# Fitting a helical minibinder to a Kribbella ArsR regulator

This site poses a problem of charge and shape. Arginine, lysine and histidine side chains cover much of it, with hydrophobic residues scattered among them, so a binder must accommodate polar tips and greasy stems side by side. The target is an ArsR family transcriptional regulator from Kribbella. All structures and binding outcomes here are computer predictions, not measurements.

Target sequence: MLLTIAEPGRALSTEPIGEREAAVAAASFRALGDPVRLRLLSMIASCGTDSLCVCELASGFSVTGPTISHHLKVLRQGGLIHSDRHGNRINYRADLIALNRLGALLTMCDNRHDGAPS

Starting binder: MYEIFFERLKAIVRRFLSPEKAHAFARETVESTARYAREQGLSPEEIVEQFAEFADFDAMQAIPDDEEYEAFVKEVYEMKEELLAYFHHHHQ

Co-folded model of the target and the binder:
């Protein structure tokens, strides 16, 4: 089935966003609205296909482990990361499809219709 | 509501962790749930759903044995269903 590929998303300027889609996107943006969470997401996403565990993530911050764990929970609930057990470690991966969809919402293309200047 | 969450979760996780660790686990999970629920404006049913997911997330690290982790998760989701039924029955 070829419909498993998520559509790339559309800019807010293309058509008015629906209530359900707006609620989902707003939750994701709220998850990003914290400097520690943005840094955590960047660290996780920068590993490409590699996963990170909590101990590796915590080493980059001056906050406690429980604080980092809460931030990771918020990112997961925002739909921006996934977690997997691997033995006695938790590995995290960024949801690049979800992140690209959020980026697409804010990528305001000039929506002038192509006939005018050309 | 959060007092119920705390006591229920502590009772479950106590089978897998020491009493001190079980208390800390339940406290931290409930505190995270309450903070998130307040920030998002969640309904009571949504809070119950979130509570179960946060307990699962916290257990991934706290319960290293895979069989114990899976048993914990099963009990948490059973607790979730009981709490959802309770709040649906009492808050319609």
């Amino acid at each position: 089935m070829l419909l498993t590929i998520a559509e790339p998303g559309r800019a807010l300027s293309t058509e008015p966003i629906g209530e359900r889609e707006a609620a989902v996107a707003a939750a994701s943006f709220r998850a990003l609205g914290d400097p520690v969470r943005l840094r955590l997401l960047s660290m996780i996403a920068s590993c490409g296909t590699d996963s990170l565990c909590v101990c590796e993530l915590a080493s980059g911050f001056s906050v406690t482990g429980p604080t980092i764990s809460h931030h990771l929970k918020v990112l997961r609930q925002g739909g921006l990361i996934h977690s997997d057990r691997h033995g006695n470690r938790i590995n995290y991966r960024a949801d690049l499809i979800a992140l690209n969809r959020l980026g697409a919402l804010l990528t305001m293309c000039d929506n002038r219709h192509d006939g005018a200047p050309s | 509501m959060y007092e119920i969450f705390f006591e229920r979760l502590k009772a479950i996780v106590r089978r897998f962790l020491s009493p001190e660790k079980a208390h800390a686990f339940a406290r931290e999970t409930v505190e995270s749930t309450a903070r998130y629920a307040r920030e998002q404006g969640l309904s009571p049913e949504e809070i119950v759903e979130q509570f179960a997911e946060f307990a699962d997330f916290d257990a991934m690290q706290a319960i290293p044995d895979d069989e114990e982790y899976e048993a914990f998760v099963k009990e948490v989701y059973e607790m979730k269903e009981e709490l959802l039924a309770y709040f649906h029955h009492h808050h319609q």

Each design is built on and compared with the template, meaning the best binder so far. Mutations always refer to the binder.

## The rim and the loop after helix 3

E28K, in helix 2, ranks worse. Binder Glu28 only grazes target Pro66 and Lys73, and the lysine version has no reliable docked position. Placing a positive charge near Lys73 may be the trouble.

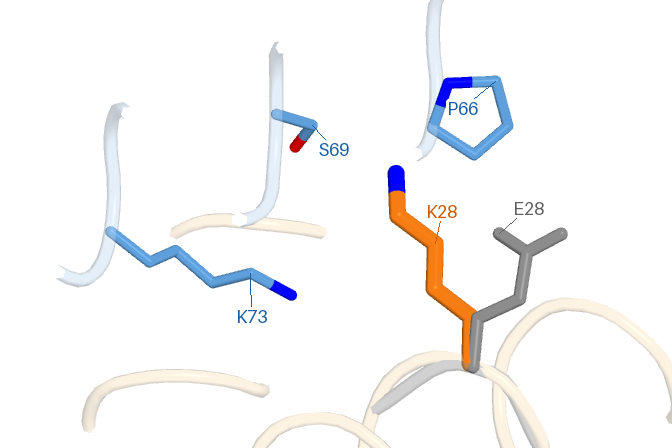
E28K overlaid on the earlier pose near target Pro66, Ser69 and Lys73, with the old side chain gray, the new one orange and target residues blue. Here and below, any dashes link polar atoms that lie close in one sampled model; a bond that most other predictions lack is treated as absent in the text.

Predicted affinity is lower for H23E/M60E/Q61E, which the model cannot place with confidence. Binder His23 has no steady contact, and Gln61 just brushes target Val54 and Ile90. Met60 lies against target Arg85 and Ile90 and makes a backbone hydrogen bond to Arg85, so it has the most to lose, though the mutations are not separated here.

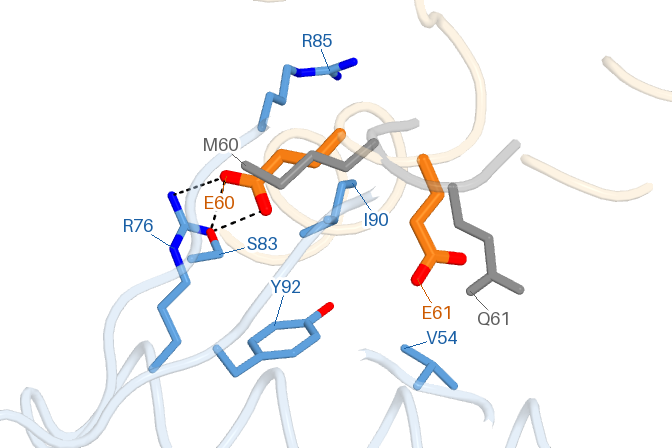
M60E and Q61E beside target Val54, Arg76, Ser83, Arg85, Ile90 and Tyr92.

P64L also ranks worse, and its pose is uncertain. Binder Pro64, in the loop between helices 3 and 4, makes a backbone hydrogen bond to target Arg85. Leucine can offer the same carbonyl, so proline's rigidity may be what keeps that group in position.

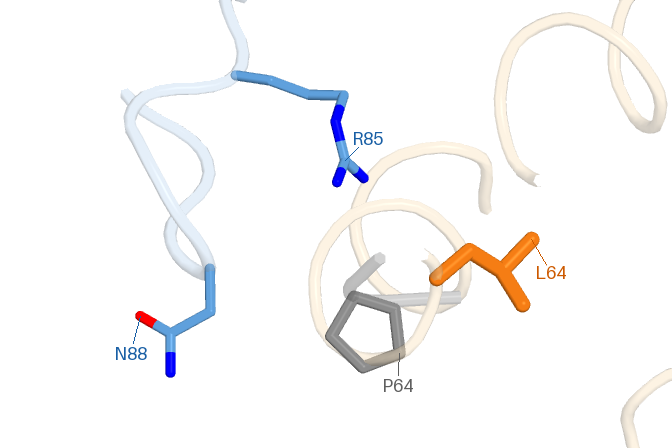
P64L overlaid on the earlier pose near target Arg85 and Asn88.

## Helix 2 and its surroundings

With Q40E, predicted affinity is higher. The hydrogen bond from binder Gln40 to target Arg30 becomes a salt bridge. Glutamate has nearly the same shape and reach as glutamine, so it plausibly adds charge attraction without needing a new geometry. Along the same helix, Glu28 now rests on target Pro66 and Ser32 on target His70. This design becomes the template.

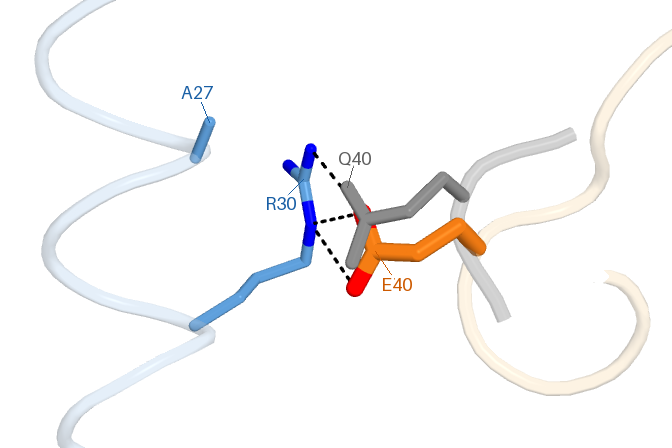
Q40E next to target Ala27 and Arg30.

H23E on its own leaves the ranking about unchanged and is not kept. Neither side chain makes lasting contact with the target, suggesting that the earlier triple mutant's loss came from positions 60 or 61.

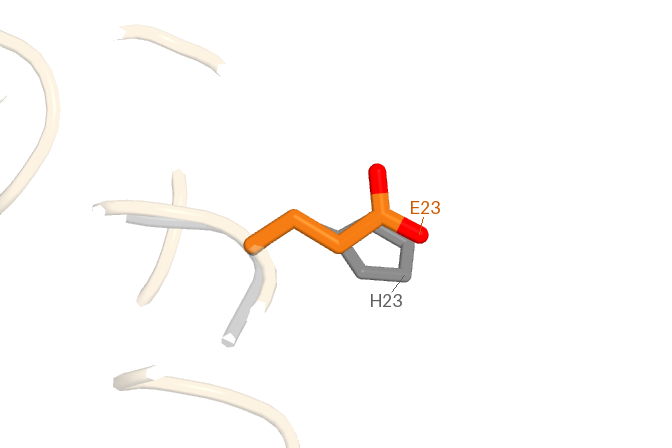
H23E, with no target residue close enough to be drawn.

## Around target Lys73 and Arg85

D58A ranks far worse. Binder Asp58, in helix 3, both lies against target Lys73 and forms a salt bridge with it. Alanine cannot pair with the lysine's charge, which probably explains why no convincing complex is found.

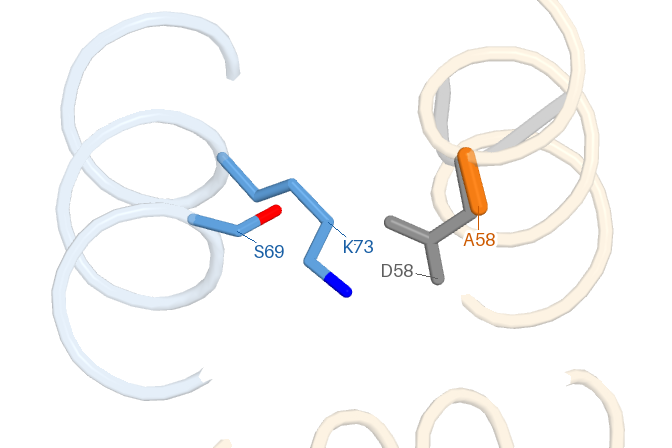
D58A overlaid on the earlier pose near target Ser69 and Lys73.

For E40F/F54L/D66G, predicted affinity is far lower and the docking is unreliable. The mutations remove the acid paired with target Arg30, the ring covering target Lys73 and Gln77, and the helix 4 acid paired with target Arg85. Any of these could be costly.

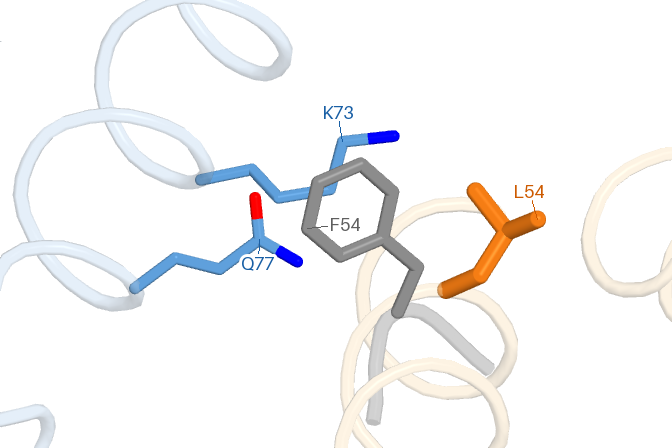
F54L beside target Lys73 and Gln77.

F54L/F57K/D58Y likewise ranks far worse, with no settled binding mode. Binder Phe57 normally sits among target Leu72, Lys73, Arg76 and Tyr92, and lysine brings a positive charge into that already basic patch. Phe54's ring and Asp58's salt bridge go too. Since removing Asp58 alone is very damaging, this result cannot tell us what the other mutations cost.

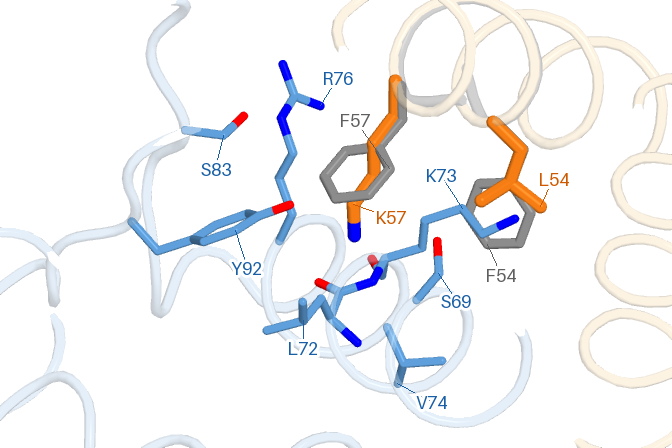
F57K and F54L overlaid on the earlier pose near target Ser69, Leu72, Lys73, Val74, Arg76, Ser83 and Tyr92.

E40D/M60P/D66E gives a much lower predicted affinity, again without a trustworthy pose. Both acids keep their charge but change length, which could misalign their salt bridges to target Arg30 and Arg85. Proline may also distort the end of helix 3, where Met60 touches target Ser83, Arg85 and Ile90. These explanations remain entangled.

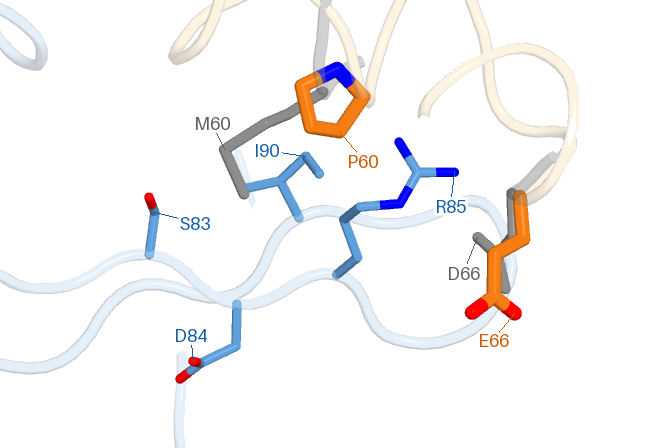
M60P and D66E overlaid on the earlier pose near target Ser83, Asp84, Arg85 and Ile90.

## The face of the target helix

S32A ranks far worse. Binder Ser32, in helix 2, hydrogen-bonds to target His70 and Lys73. Alanine lacks only the hydroxyl, yet the model loses confidence in the complex, suggesting that this small polar group is an anchor.

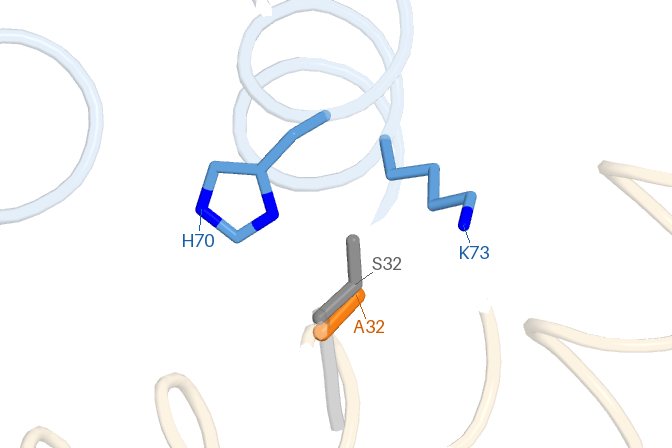
S32A beside target His70 and Lys73.

Predicted affinity is also far lower with E28M/F54E/A59Q, whose placement is unresolved. Binder Glu28 rests on target Pro66, Ala59 scarcely reaches target Arg85, and Phe54 covers target Lys73 and Gln77. Trading that ring for a carboxylate is a reasonable suspect despite the nearby lysine, but it is not tested alone.

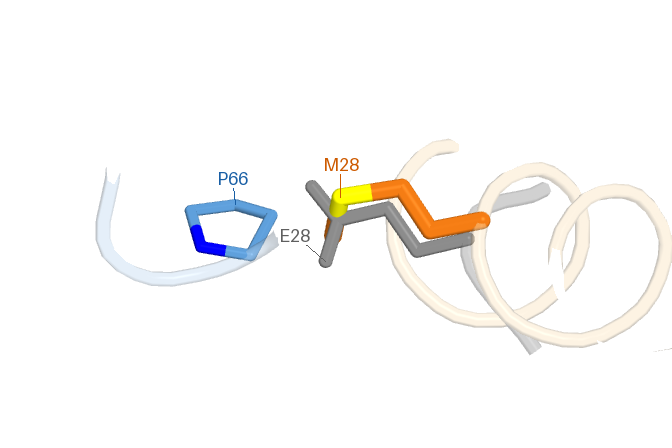
E28M overlaid on the earlier pose near target Pro66.

## Helix 3, the target strands and Arg30

E53N/M60Q/V73K ranks better. Binder Glu53 is only loosely near target Arg76 and Gln77 in the template, whereas Asn53 hydrogen-bonds to Gln77. Gln60 keeps methionine's contacts with target Arg85 and Ile90, and its amide adds a hydrogen bond to target Ser83. The binder's own position 73, in helix 4, has no steady target contact as either valine or lysine.

Elsewhere, binder Asp56 gains a salt bridge to target Arg76, while the packing of Glu28 on Pro66, Ser32 on His70 and Phe54 on Gln77 drops away. The new polar contacts may outweigh those losses, but no single mutation can take the credit. All three enter the template.

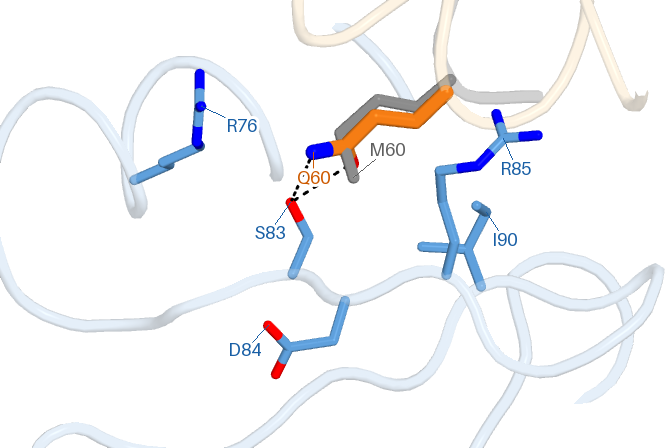
M60Q among target Arg76, Ser83, Asp84, Arg85 and Ile90.

Predicted affinity is lower for E40M/Q60E/Q61E. Met40 still leans on target Arg30 but cannot form the salt bridge. Glu60 keeps glutamine's contacts and pairs with target Arg76, while binder Asp56 loses that same partner, so the arginine may simply have switched acids. Position 61 stays against target Ile90. Binder Glu39 gains a salt bridge to target Arg37, which is not enough to offset the losses.

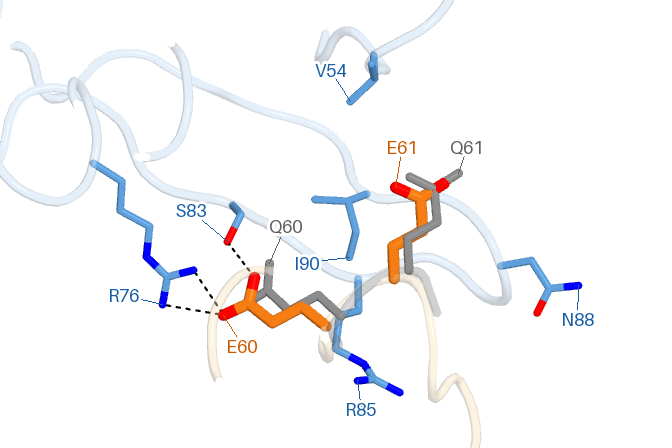
Q60E and Q61E near target Val54, Arg76, Ser83, Arg85, Asn88 and Ile90.

E40M alone ranks worse too. Methionine preserves the packing on target Arg30, and binder Asn53 settles against target Gln77, but the salt bridge is gone. Together with Q40E, this points to charge as the useful property at position 40. It also means the preceding loss need not come from Q60E or Q61E.

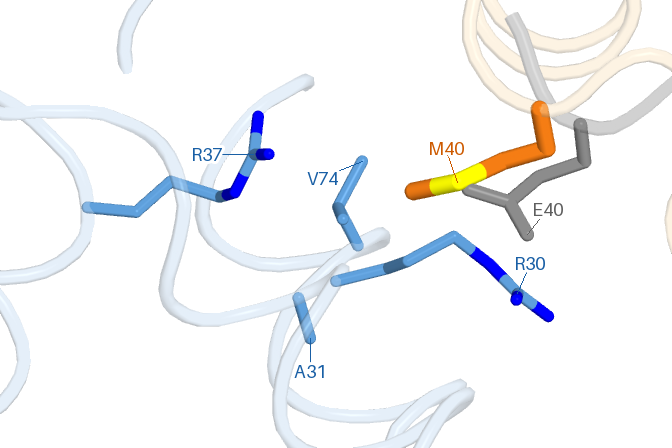
E40M near target Arg30, Ala31, Arg37 and Val74.

## Helix 3 against the target's central patch

Q50V gives a far higher predicted affinity. Binder Gln50 hydrogen-bonds to target Gln77 and packs against it, and valine keeps only the packing. Binder Phe54 regains contact with Gln77, while Gln60 moves against target Ser83 and bonds to its backbone. A compact nonpolar side chain may let helix 3 seat more closely, with Asn53 still supplying a polar partner for Gln77. Val50 joins the template.

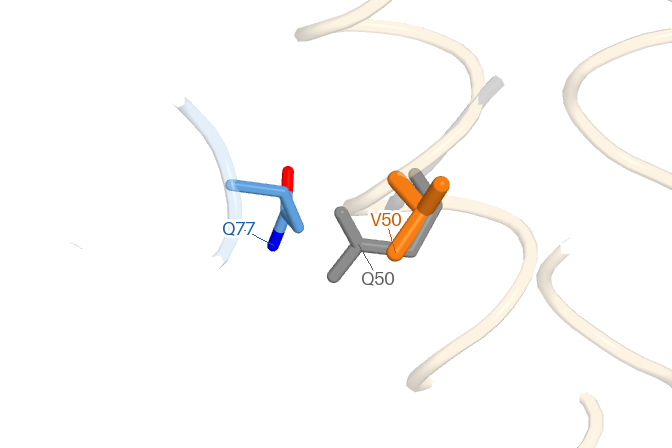
Q50V beside target Gln77.

F57W ranks far worse. Tryptophan touches the same target residues as phenylalanine: Leu72, Lys73, Arg76, Ser83 and Tyr92. However, binder Gln60 loses its packing on Ser83 and its bond to that residue's backbone. The larger ring may prop the helix away, although the contacts only partly explain so large a drop.

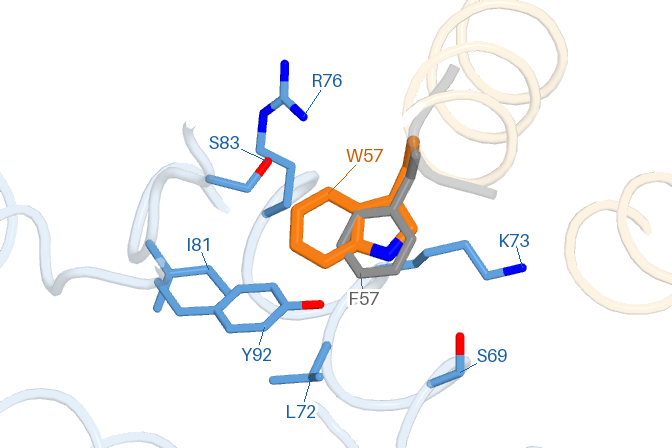
F57W among target Ser69, Leu72, Lys73, Arg76, Ile81, Ser83 and Tyr92.

## What this target wants

The best design carries Q40E/Q50V/E53N/M60Q/V73K. It ranks far better than the starting binder and has a confidently predicted interface.

Final binder: MYEIFFERLKAIVRRFLSPEKAHAFARETVESTARYAREEGLSPEEIVEVFANFADFDAQQAIPDDEEYEAFKKEVYEMKEELLAYFHHHHQ

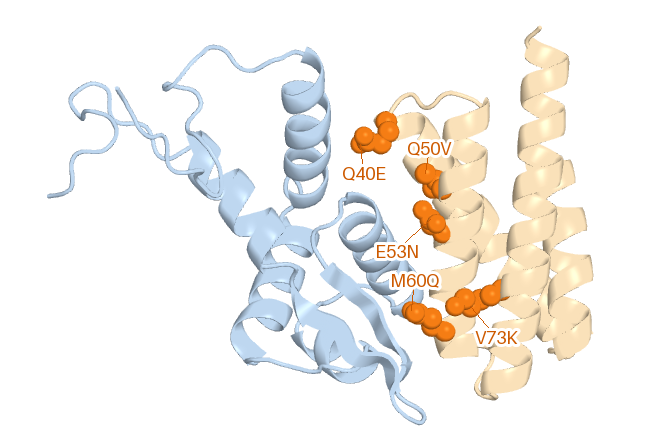
The final complex, with the target pale blue, the binder pale orange and side chains that differ from the start shown as orange spheres.

The predictions favor acids placed directly against the target's basic residues, most clearly binder Glu40 at Arg30 and Asp58 at Lys73. Asp56 and Asp66 pair similarly with target Arg76 and Arg85, though neither is tested alone. They also favor a hydroxyl at binder position 32 for target His70 and Lys73, a compact nonpolar residue at 50 against target Gln77, phenylalanine rather than tryptophan at 57, and proline in the loop at 64.

Binder Phe54 over target Lys73 and Gln77 is worth retaining, as are the amides of Asn53 at Gln77 and Gln60 at Ser83, but the evidence for these comes from combined mutations. Binder Arg35, Tyr36 and Tyr69 also contact the target and are never varied.

The predictions argue against neutralizing binder positions 40 or 58, putting lysine at 28, or enlarging the ring at 57. An extra acid away from the interface, as at position 23, brings no predicted gain.